# Substitutions in a nanobody facing a bacterial tetraphosphatase

A phenylalanine lies on a β-strand of the target, an asymmetrical bis(5'-nucleosyl)-tetraphosphatase from the Patescibacteria group. Around it, isoleucines and a tyrosine form a hydrophobic patch bordered by arginines and lysines. The binder is a nanobody (VHH) that meets this surface with its three CDR loops and part of its framework. All structures and binding effects described here come from computation, not from experiment.

Target sequence: MRKIISAGVIIFRRTREGLKFLLLYHGRNYWNFPKGKIEAGERSWQSALREVREETGLKASELKFIENFKAYERFMFRHGKERVFKIVILYLAETKQPRIAVSWEHEGYGWFTYNEAKKVLSQYHENTKILTTAYDFLKKK

Starting nanobody: QVQLVESGGGLVQAGGSLRLSCAASGSISDIIITGWYRQAPGKQRELVAAILIDGFTVYADSVKGRFTLSRDNAKNTVYLQMNSLKPEDTAVYYCNVGLVDDYWGQGTQVTVSS

Structure prediction before any mutation:
């Protein structure tokens, strides 16, 4: 069994319709948070910032990180005969920038209310649980 | 930097039990996942079990139901309880903490006699 570690950010906006969360479309009905593999010499938050910039065009100056929040996405899959355990460390950040410049590797993006994002992520219980954790964290303040 | 100290290996009869320990020290704030690997002579090193900082655990199919991970956060120590041991479990067991720069223990020998 192999292990892969990635980092990413749950990005939200405050709108007149309430909180909206950014999801990126990867094709084949697969939506997820912006994320990627941690590179050598990077701390997980540095990797998260770099991946957000690469995948969404959002600069560090356009993100306000929410203190004391971390979540972990985890899943297992098979690559050939080898099982792979993947974990993603997820931060939480606010942006006021609604316009996303998705990388050529992604087919699109969306800003979703909490209920919409739950439906979009419903095939992936781990991601739905993470979204709910972030939403509940934001409501406490 | 993180330092890892393994202990608890040894010789045991088939059907017996051992408890391995991995104590972490140093700059441990970035330890997200701790794993146990094993390597038998002439074989590739394989991941046996892993525990996340939030307590989630994963096991290789060959040890599921027999091996149990646990953690003592006060001591920064992860334990591998190995029950119903088989000769096929004979290997050097390595503790590993997974981040970009993985840290490894020196290894502890587990030998299961028939």
């Amino acid at each position: 069994m192999r292990k892969i570690i990635s980092a990413g950010v749950i990005i939200f906006r405050r709108t007149r319709e309430g909180l909206k969360f950014l999801l990126l479309y990867h094709g084949r009905n697969y939506w997820n948070f912006p994320k990627g593999k941690i590179e050598a010499g990077e701390r997980s938050w540095q990797s998260a910032l770099r991946e957000v910039r690469e995948e969404t065009g959002l600069k560090a100056s356009e993100l306000k990180f929410i203190e004391n929040f971390k979540a972990y996405e985890r899943f297992m899959f098979r690559h050939g005969k080898e099982r792979v355990f993947k974990i993603v460390i997820l931060y939480l950040a606010e942006t006021k920038q609604p316009r996303i410049a998705v990388s050529w590797e992604h087919e699109g993006y969306g800003w979703f209310t909490y209920n919409e994002a739950k439906k979009v992520l419903s095939q992936y219980h781990e991601n739905t649980k993470i979204l709910t954790t972030a939403y509940d964290f934001l409501k406490k303040k | 930097q993180v330092q890892l100290v393994e202990s608890g290996g040894g010789l045991v009869q088939a059907g017996g039990s051992l408890r391995l320990s991995c104590a972490a020290s140093g700059s441990i704030s970035d330890i997200i996942i701790t794993g146990w690997y094993r390597q038998a002579p002439g074989k590739q090193r394989e991941l046996v079990a892993a525990i996340l900082i939030d307590g989630f655990t994963v096991y290789a199919d060959s040890v599921k139901g027999r091996f149990t991970l646990s953690r003592d956060n006060a001591k920064n120590t992860v334990y591998l309880q190995m029950n119903s041991l088989k000769p096929e479990d004979t290997a050097v067991y390595y503790c590993n903490v997974g981040l970009v720069d993985d840290y490894w223990g020196q290894g502890t020998q587990v030998t299961v006699s028939s």

Residues are numbered sequentially along each chain, not by an antibody scheme. Each trial modifies the running best, initially the starting nanobody, and is compared with it.

## Trial 1: Asp30→Gly/Val100→Ile

Asp30→Gly/Val100→Ile is predicted to destabilize the complex. In the starting nanobody, Asp30 in CDR1 forms a salt bridge with target Arg43, while Val100 in CDR3 rests against the target loop of Ile38, Glu39 and Ala40. Glycine gives up the charge and isoleucine adds bulk, but the variant cannot be placed reliably, so neither can be singled out. The pair is dropped.

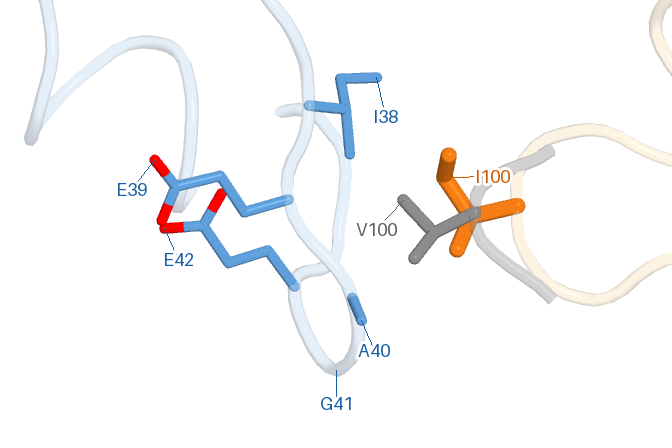
Val100→Ile near target Ile38, Glu39 and Ala40, with the old side chain in gray, the new one in orange and target residues in blue. Dashes in these pictures mark polar contacts in a single prediction; the text goes by what most predictions agree on, which may be fewer bonds.

## Trial 2: Leu52→Ile

Predicted affinity is lower with Leu52→Ile. The CDR2 leucine sits against target Arg74, Phe85 and Ile87. Isoleucine is equally large and hydrophobic but branches closer to the backbone, so shape may matter here. With the variant's binding mode uncertain, that remains an inference. Leucine stays.

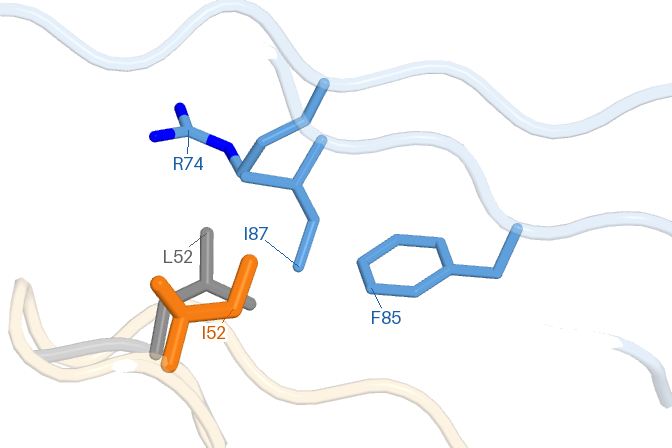
Leu52→Ile beside target Arg74, Phe85 and Ile87.

## Trial 3: Phe56→Leu/Val100→Met

Computed binding goes down with Phe56→Leu/Val100→Met. Phe56 in CDR2 lays its ring against target Arg74 and Phe85, a flat contact that leucine would struggle to copy. Methionine brings a longer, more flexible chain to the target's Ile38 loop. No dependable model emerges to separate these effects, and neither substitution is kept.

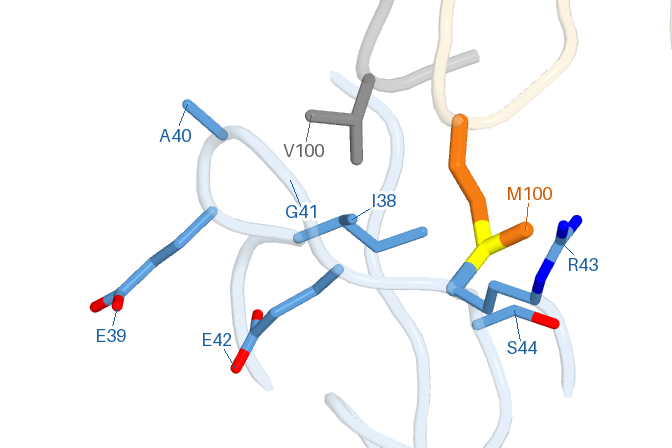
Val100→Met beside the target stretch from Ile38 to Ser44.

## Trial 4: Tyr59→Phe

Tyr59→Phe is predicted to stabilize the complex greatly. The CDR2 tyrosine only grazes target Met1 and Arg83, whereas Phe59 forms a backbone hydrogen bond with Arg83. In the nanobody framework, Leu47 gains contact with target Lys3, and Asp61 now lies against Arg83.

The lost hydroxyl is the only chemical difference, and the new bond needs no particular side chain. The benefit may therefore come indirectly, from this edge of the nanobody settling closer. The variant becomes the running best.

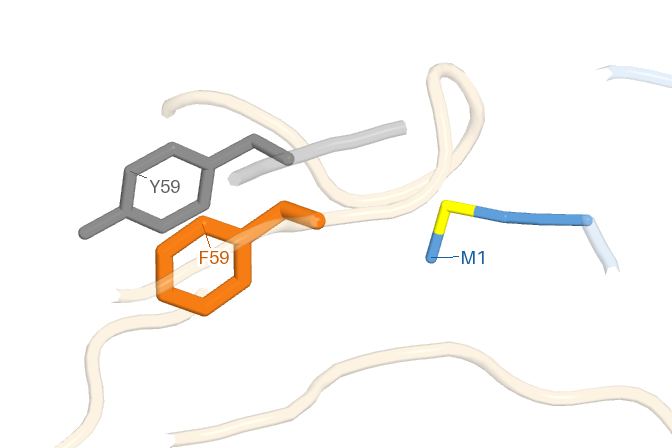
Tyr59→Phe near target Met1.

## Trial 5: Phe59→Val/Leu99→Gln

Phe59→Val/Leu99→Gln is predicted to be strongly deleterious. Leu99 in CDR3 nestles among target Ile5, Ile38, Arg43 and Ser44, where a polar amide would probably be a poor partner for the isoleucines. Valine at 59 might also disturb the backbone bond to target Arg83. The model is too uncertain to test either idea, and the running best is unchanged.

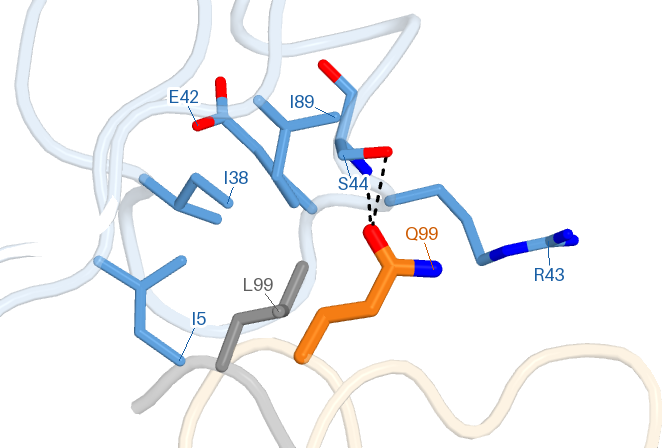
Leu99→Gln among target Ile5, Ile38, Arg43, Ser44 and Ile89.

## Trial 6: Val58→Gly

With Val58→Gly, computed binding goes up sharply. The CDR2 valine contacts target Met1, Met76 and Phe85, which glycine hardly reaches. Other nanobody residues move in, however: Ile33 meets target Ile5 and Ile87, and Ala50 meets Phe85, although Leu52 loses its contact with that ring.

Valine may have acted as a spacer, holding the nanobody off the hydrophobic patch. A side chain that touches the target is not necessarily helping. Gly58 joins Phe59 in the running best.

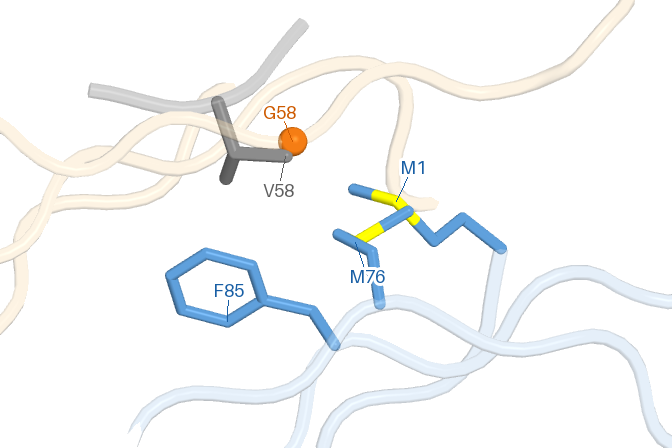
Val58→Gly beside target Met1, Met76 and Phe85.

## Trial 7: Phe59→Gln

Phe59→Gln is predicted to be neutral. The backbone hydrogen bond to target Arg83 survives the exchange of an aromatic ring for a polar chain. This suggests that the earlier gain at 59 owes more to backbone placement than to the ring itself. Phe59 is retained.

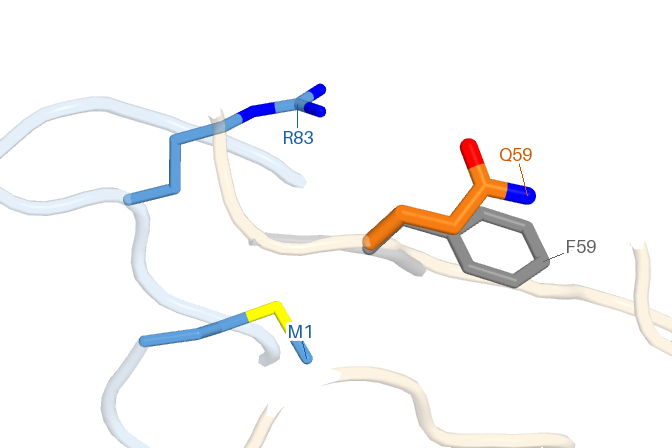
Phe59→Gln near target Met1 and Arg83.

## Trial 8: Asp30→Pro

Predicted affinity is essentially unchanged by Asp30→Pro. The salt bridge to target Arg43 disappears, and proline makes no lasting contact in its place. Salt bridges at an interface rim often contribute little because water competes for both charges, which may be the case here. Asp30 stays.

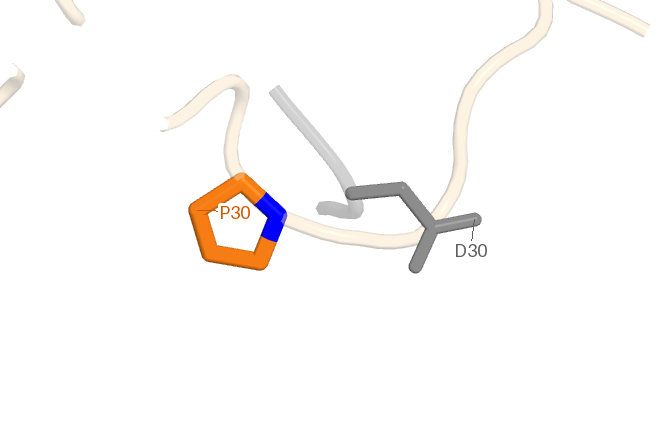
Asp30→Pro, with the old binder laid onto the new pose and no target residue close enough to be drawn.

## Trial 9: Ile32→Asp/Ile33→Val

Ile32→Asp/Ile33→Val, both in CDR1, is predicted to be beneficial. Asp32 keeps the isoleucine's contacts with target Tyr72 and Ile89 while adding a hydrogen bond to Tyr72 and a salt bridge to Lys70. The smaller Val33 still reaches target Ile5 and Ile87. Nanobody Asp30 also gains hydrogen bonding to target Ser44, including its backbone, while Phe56 loses contact with target Met76.

A carboxylate plausibly suits this edge of the patch, where a lysine and a tyrosine hydroxyl can satisfy it. Neither substitution is tested alone, so the credit belongs to the pair. Both enter the running best.

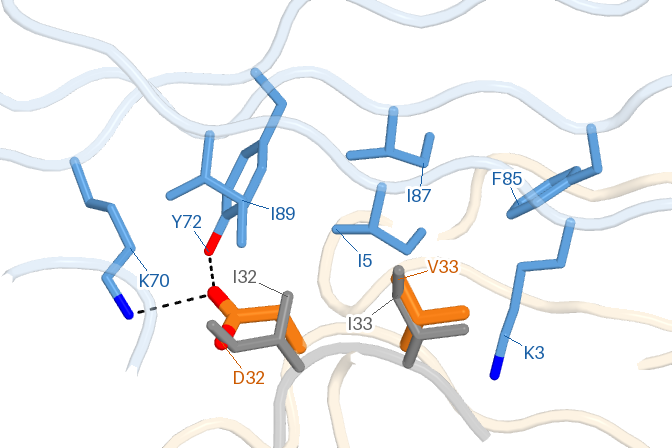
Ile32→Asp/Ile33→Val with target Ile5, Lys70, Tyr72, Ile87 and Ile89.

## Trial 10: Leu52→Gly

Leu52→Gly is predicted to destabilize the complex. By now the leucine lies against target Tyr72, Arg74 and Ile87, whereas glycine only skims Phe85 and Ile87. Nanobody Ile31 moves onto target Tyr72 and Ile89, and Phe56 regains Met76, but Asp32 loses its interactions with target Lys70 and Tyr72. Leu52 thus seems both to fill space and to help position CDR1, and it is kept.

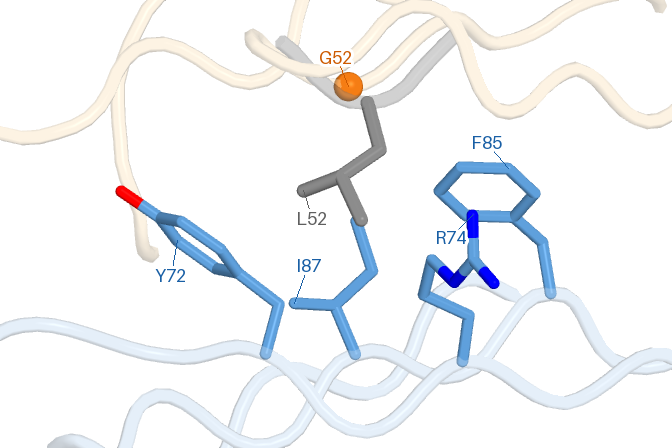
Leu52→Gly among target Tyr72, Arg74, Phe85 and Ile87.

## Trial 11: Phe56→Asp

Computed binding goes down steeply with Phe56→Asp. The phenylalanine spans target Arg74, Phe75, Phe85 and Ile87. Aspartate reaches only Arg74, forming a salt bridge, and nanobody Asp61 gains a salt bridge with target Arg83. These charge pairs apparently cannot repay the loss of a broad hydrophobic contact. The substitution is discarded.

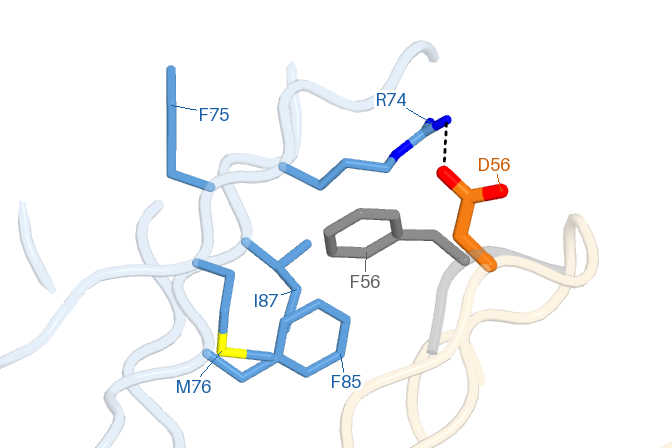
Phe56→Asp beside target Arg74, Phe75, Phe85 and Ile87.

## Trial 12: Asn96→Asp

Asn96→Asp is predicted to be neutral. At the base of CDR3, a hydrogen bond to target Lys3 becomes a salt bridge, and nanobody Gly98 adds a backbone hydrogen bond to the same lysine. The cost of stripping water from a charged group may cancel the added attraction. Asn96 remains.

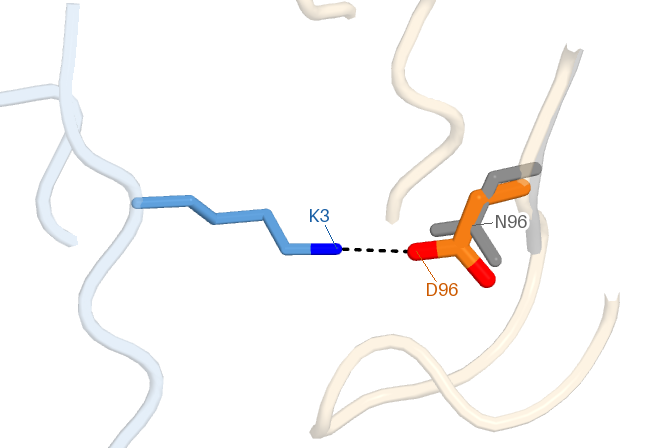
Asn96→Asp next to target Lys3.

## Trial 13: Leu52→Tyr

Predicted affinity is much lower with Leu52→Tyr. Tyrosine touches the same target residues as leucine: Tyr72, Arg74 and Ile87. Nanobody Asp54 and Phe56 add contacts with target Arg74 and Met76, respectively, but Asp32 comes away from target Tyr72 and Ile89. The larger ring may displace CDR1, so a contact preserved locally can hide damage nearby. The running best keeps leucine.

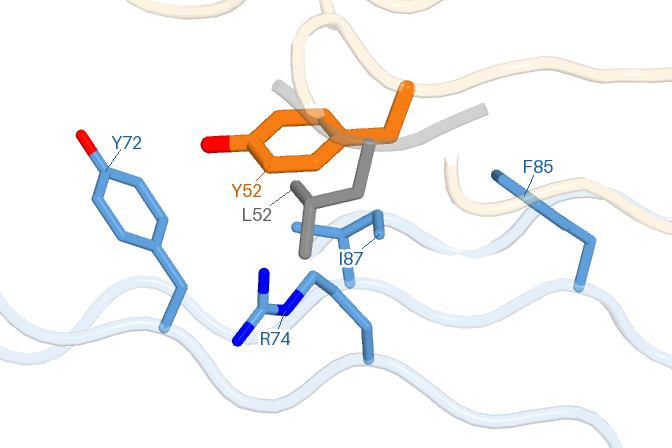
Leu52→Tyr among target Tyr72, Arg74, Phe85 and Ile87.

## Trial 14: Phe56→Val

Phe56→Val is predicted to destabilize the complex severely. Valine still meets target Arg74 and Phe85 but falls short of Phe75 and Ile87, and nanobody Leu52 regains contact with Phe85. Since both valine and aspartate fare poorly, hydrophobicity alone seems insufficient at 56. The reach and flat face of the ring probably matter, and Phe56 stays.

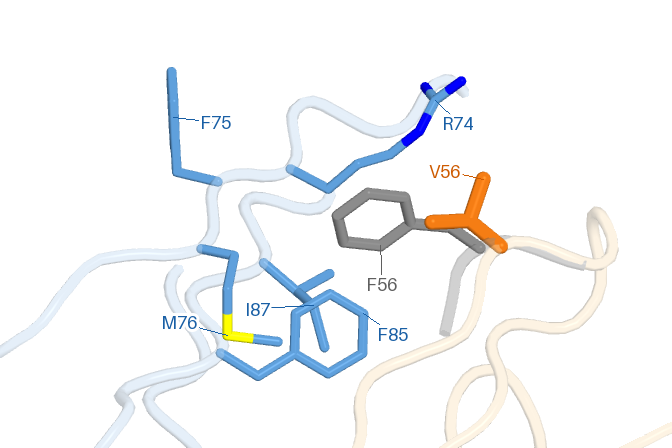
Phe56→Val beside target Arg74, Phe75, Phe85 and Ile87.

## Trial 15: Asp30→Gln/Phe56→Asp

Asp30→Gln/Phe56→Asp is predicted to be highly deleterious. In the running best, Asp30 touches target Arg43 and hydrogen-bonds to Ser44, while Phe56 covers the region around target Phe85. The variant has no trustworthy placement. Phe56→Asp alone already causes a large predicted loss, so little can be learned about Gln30. Neither is carried forward.

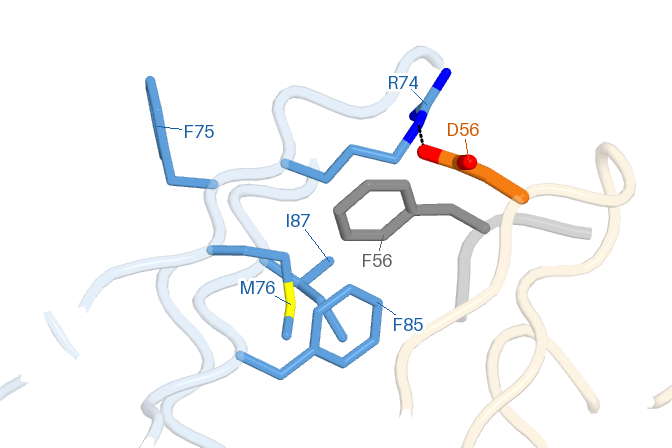
Phe56→Asp with target Arg74, Phe75, Met76, Phe85 and Ile87.

## Trial 16: Val33→Pro/Gly98→Ser

With Val33→Pro/Gly98→Ser, computed binding goes down drastically. Val33 sits against target Ile5 and Ile87, and Gly98 in CDR3 just brushes target Lys3. Proline removes a backbone hydrogen-bond donor, and serine restricts a flexible position, so either could distort its loop. The uncertain model does not say which, and the pair is set aside.

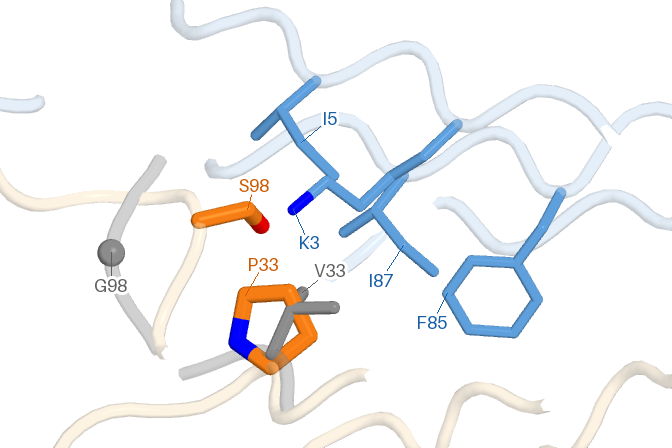
Val33→Pro/Gly98→Ser, with the variant laid onto the earlier design's pose near target Lys3, Ile5, Phe85 and Ile87.

## Trial 17: Leu52→Ile/Phe59→Leu

Leu52→Ile/Phe59→Leu lowers predicted affinity. Ile52 retains target Tyr72, Arg74 and Ile87 and adds Phe85, while Leu59 preserves the backbone bond to target Arg83. Nanobody Val33, however, loses contact with target Ile87. These modest shifts do not clearly explain the result. It agrees with the predicted loss for Leu52→Ile in trial 2, though Leu59 may contribute. Neither is adopted.

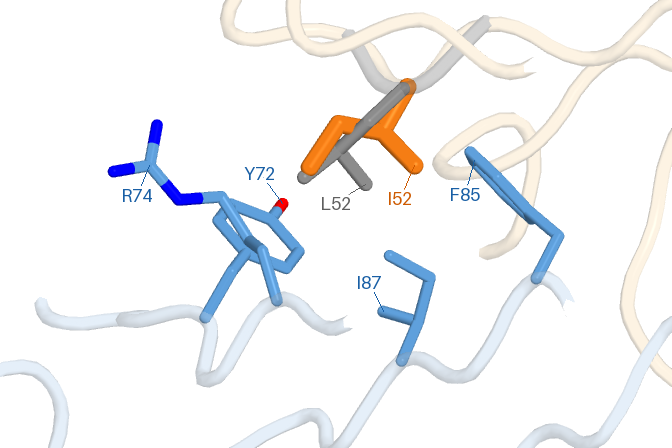
Leu52→Ile among target Tyr72, Arg74, Phe85 and Ile87.

## The resulting nanobody

The overall best is the design from trial 9, carrying Ile32→Asp/Ile33→Val/Val58→Gly/Tyr59→Phe. Its predicted affinity is much higher than that of the starting nanobody, and its interface is modelled with confidence.

Final sequence: QVQLVESGGGLVQAGGSLRLSCAASGSISDIDVTGWYRQAPGKQRELVAAILIDGFTGFADSVKGRFTLSRDNAKNTVYLQMNSLKPEDTAVYYCNVGLVDDYWGQGTQVTVSS

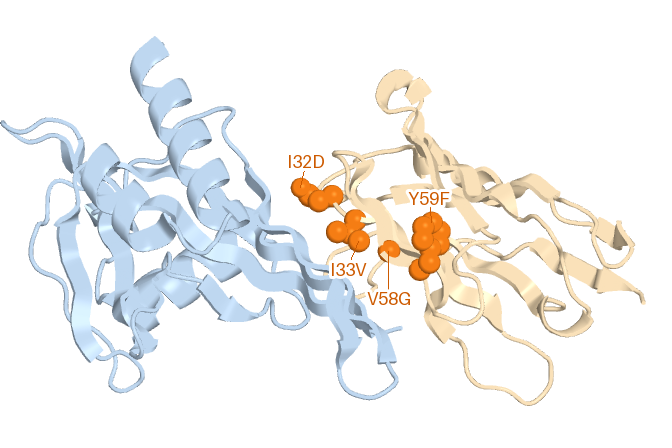
The whole final complex, with the target in pale blue, the binder in pale orange and the side chains that differ from the start as orange spheres.

## What this target wants from a binder

The predictions favor close, well-shaped coverage of the target's hydrophobic strands. On the nanobody, that means an aromatic ring at 56 across target Arg74, Phe75, Phe85 and Ile87, and leucine at 52 against Tyr72, Arg74 and Ile87. Glycine at 58 appears to let nanobody Ala50 and a small aliphatic residue at 33 reach the patch. Leu99 and Val100 extend the hydrophobic contact to target Ile38, although neither is varied alone.

Around the rim, the favored design pairs nanobody Asp32 with target Lys70 and Tyr72, Asp54 with Arg74, Asp61 with Arg78, and Asp101 with Lys3. Position 59 supplies a backbone bond to target Arg83, with phenylalanine favored over tyrosine and glutamine doing about as well as phenylalanine. Charge seems optional at 96, as it does at 30 before CDR1 is altered.

The predictions argue against shrinking or charging position 56, changing the size or branching of 52, or restoring valine at 58. They also warn against trading a broad hydrophobic contact for a salt bridge, even on a surface this rich in basic residues.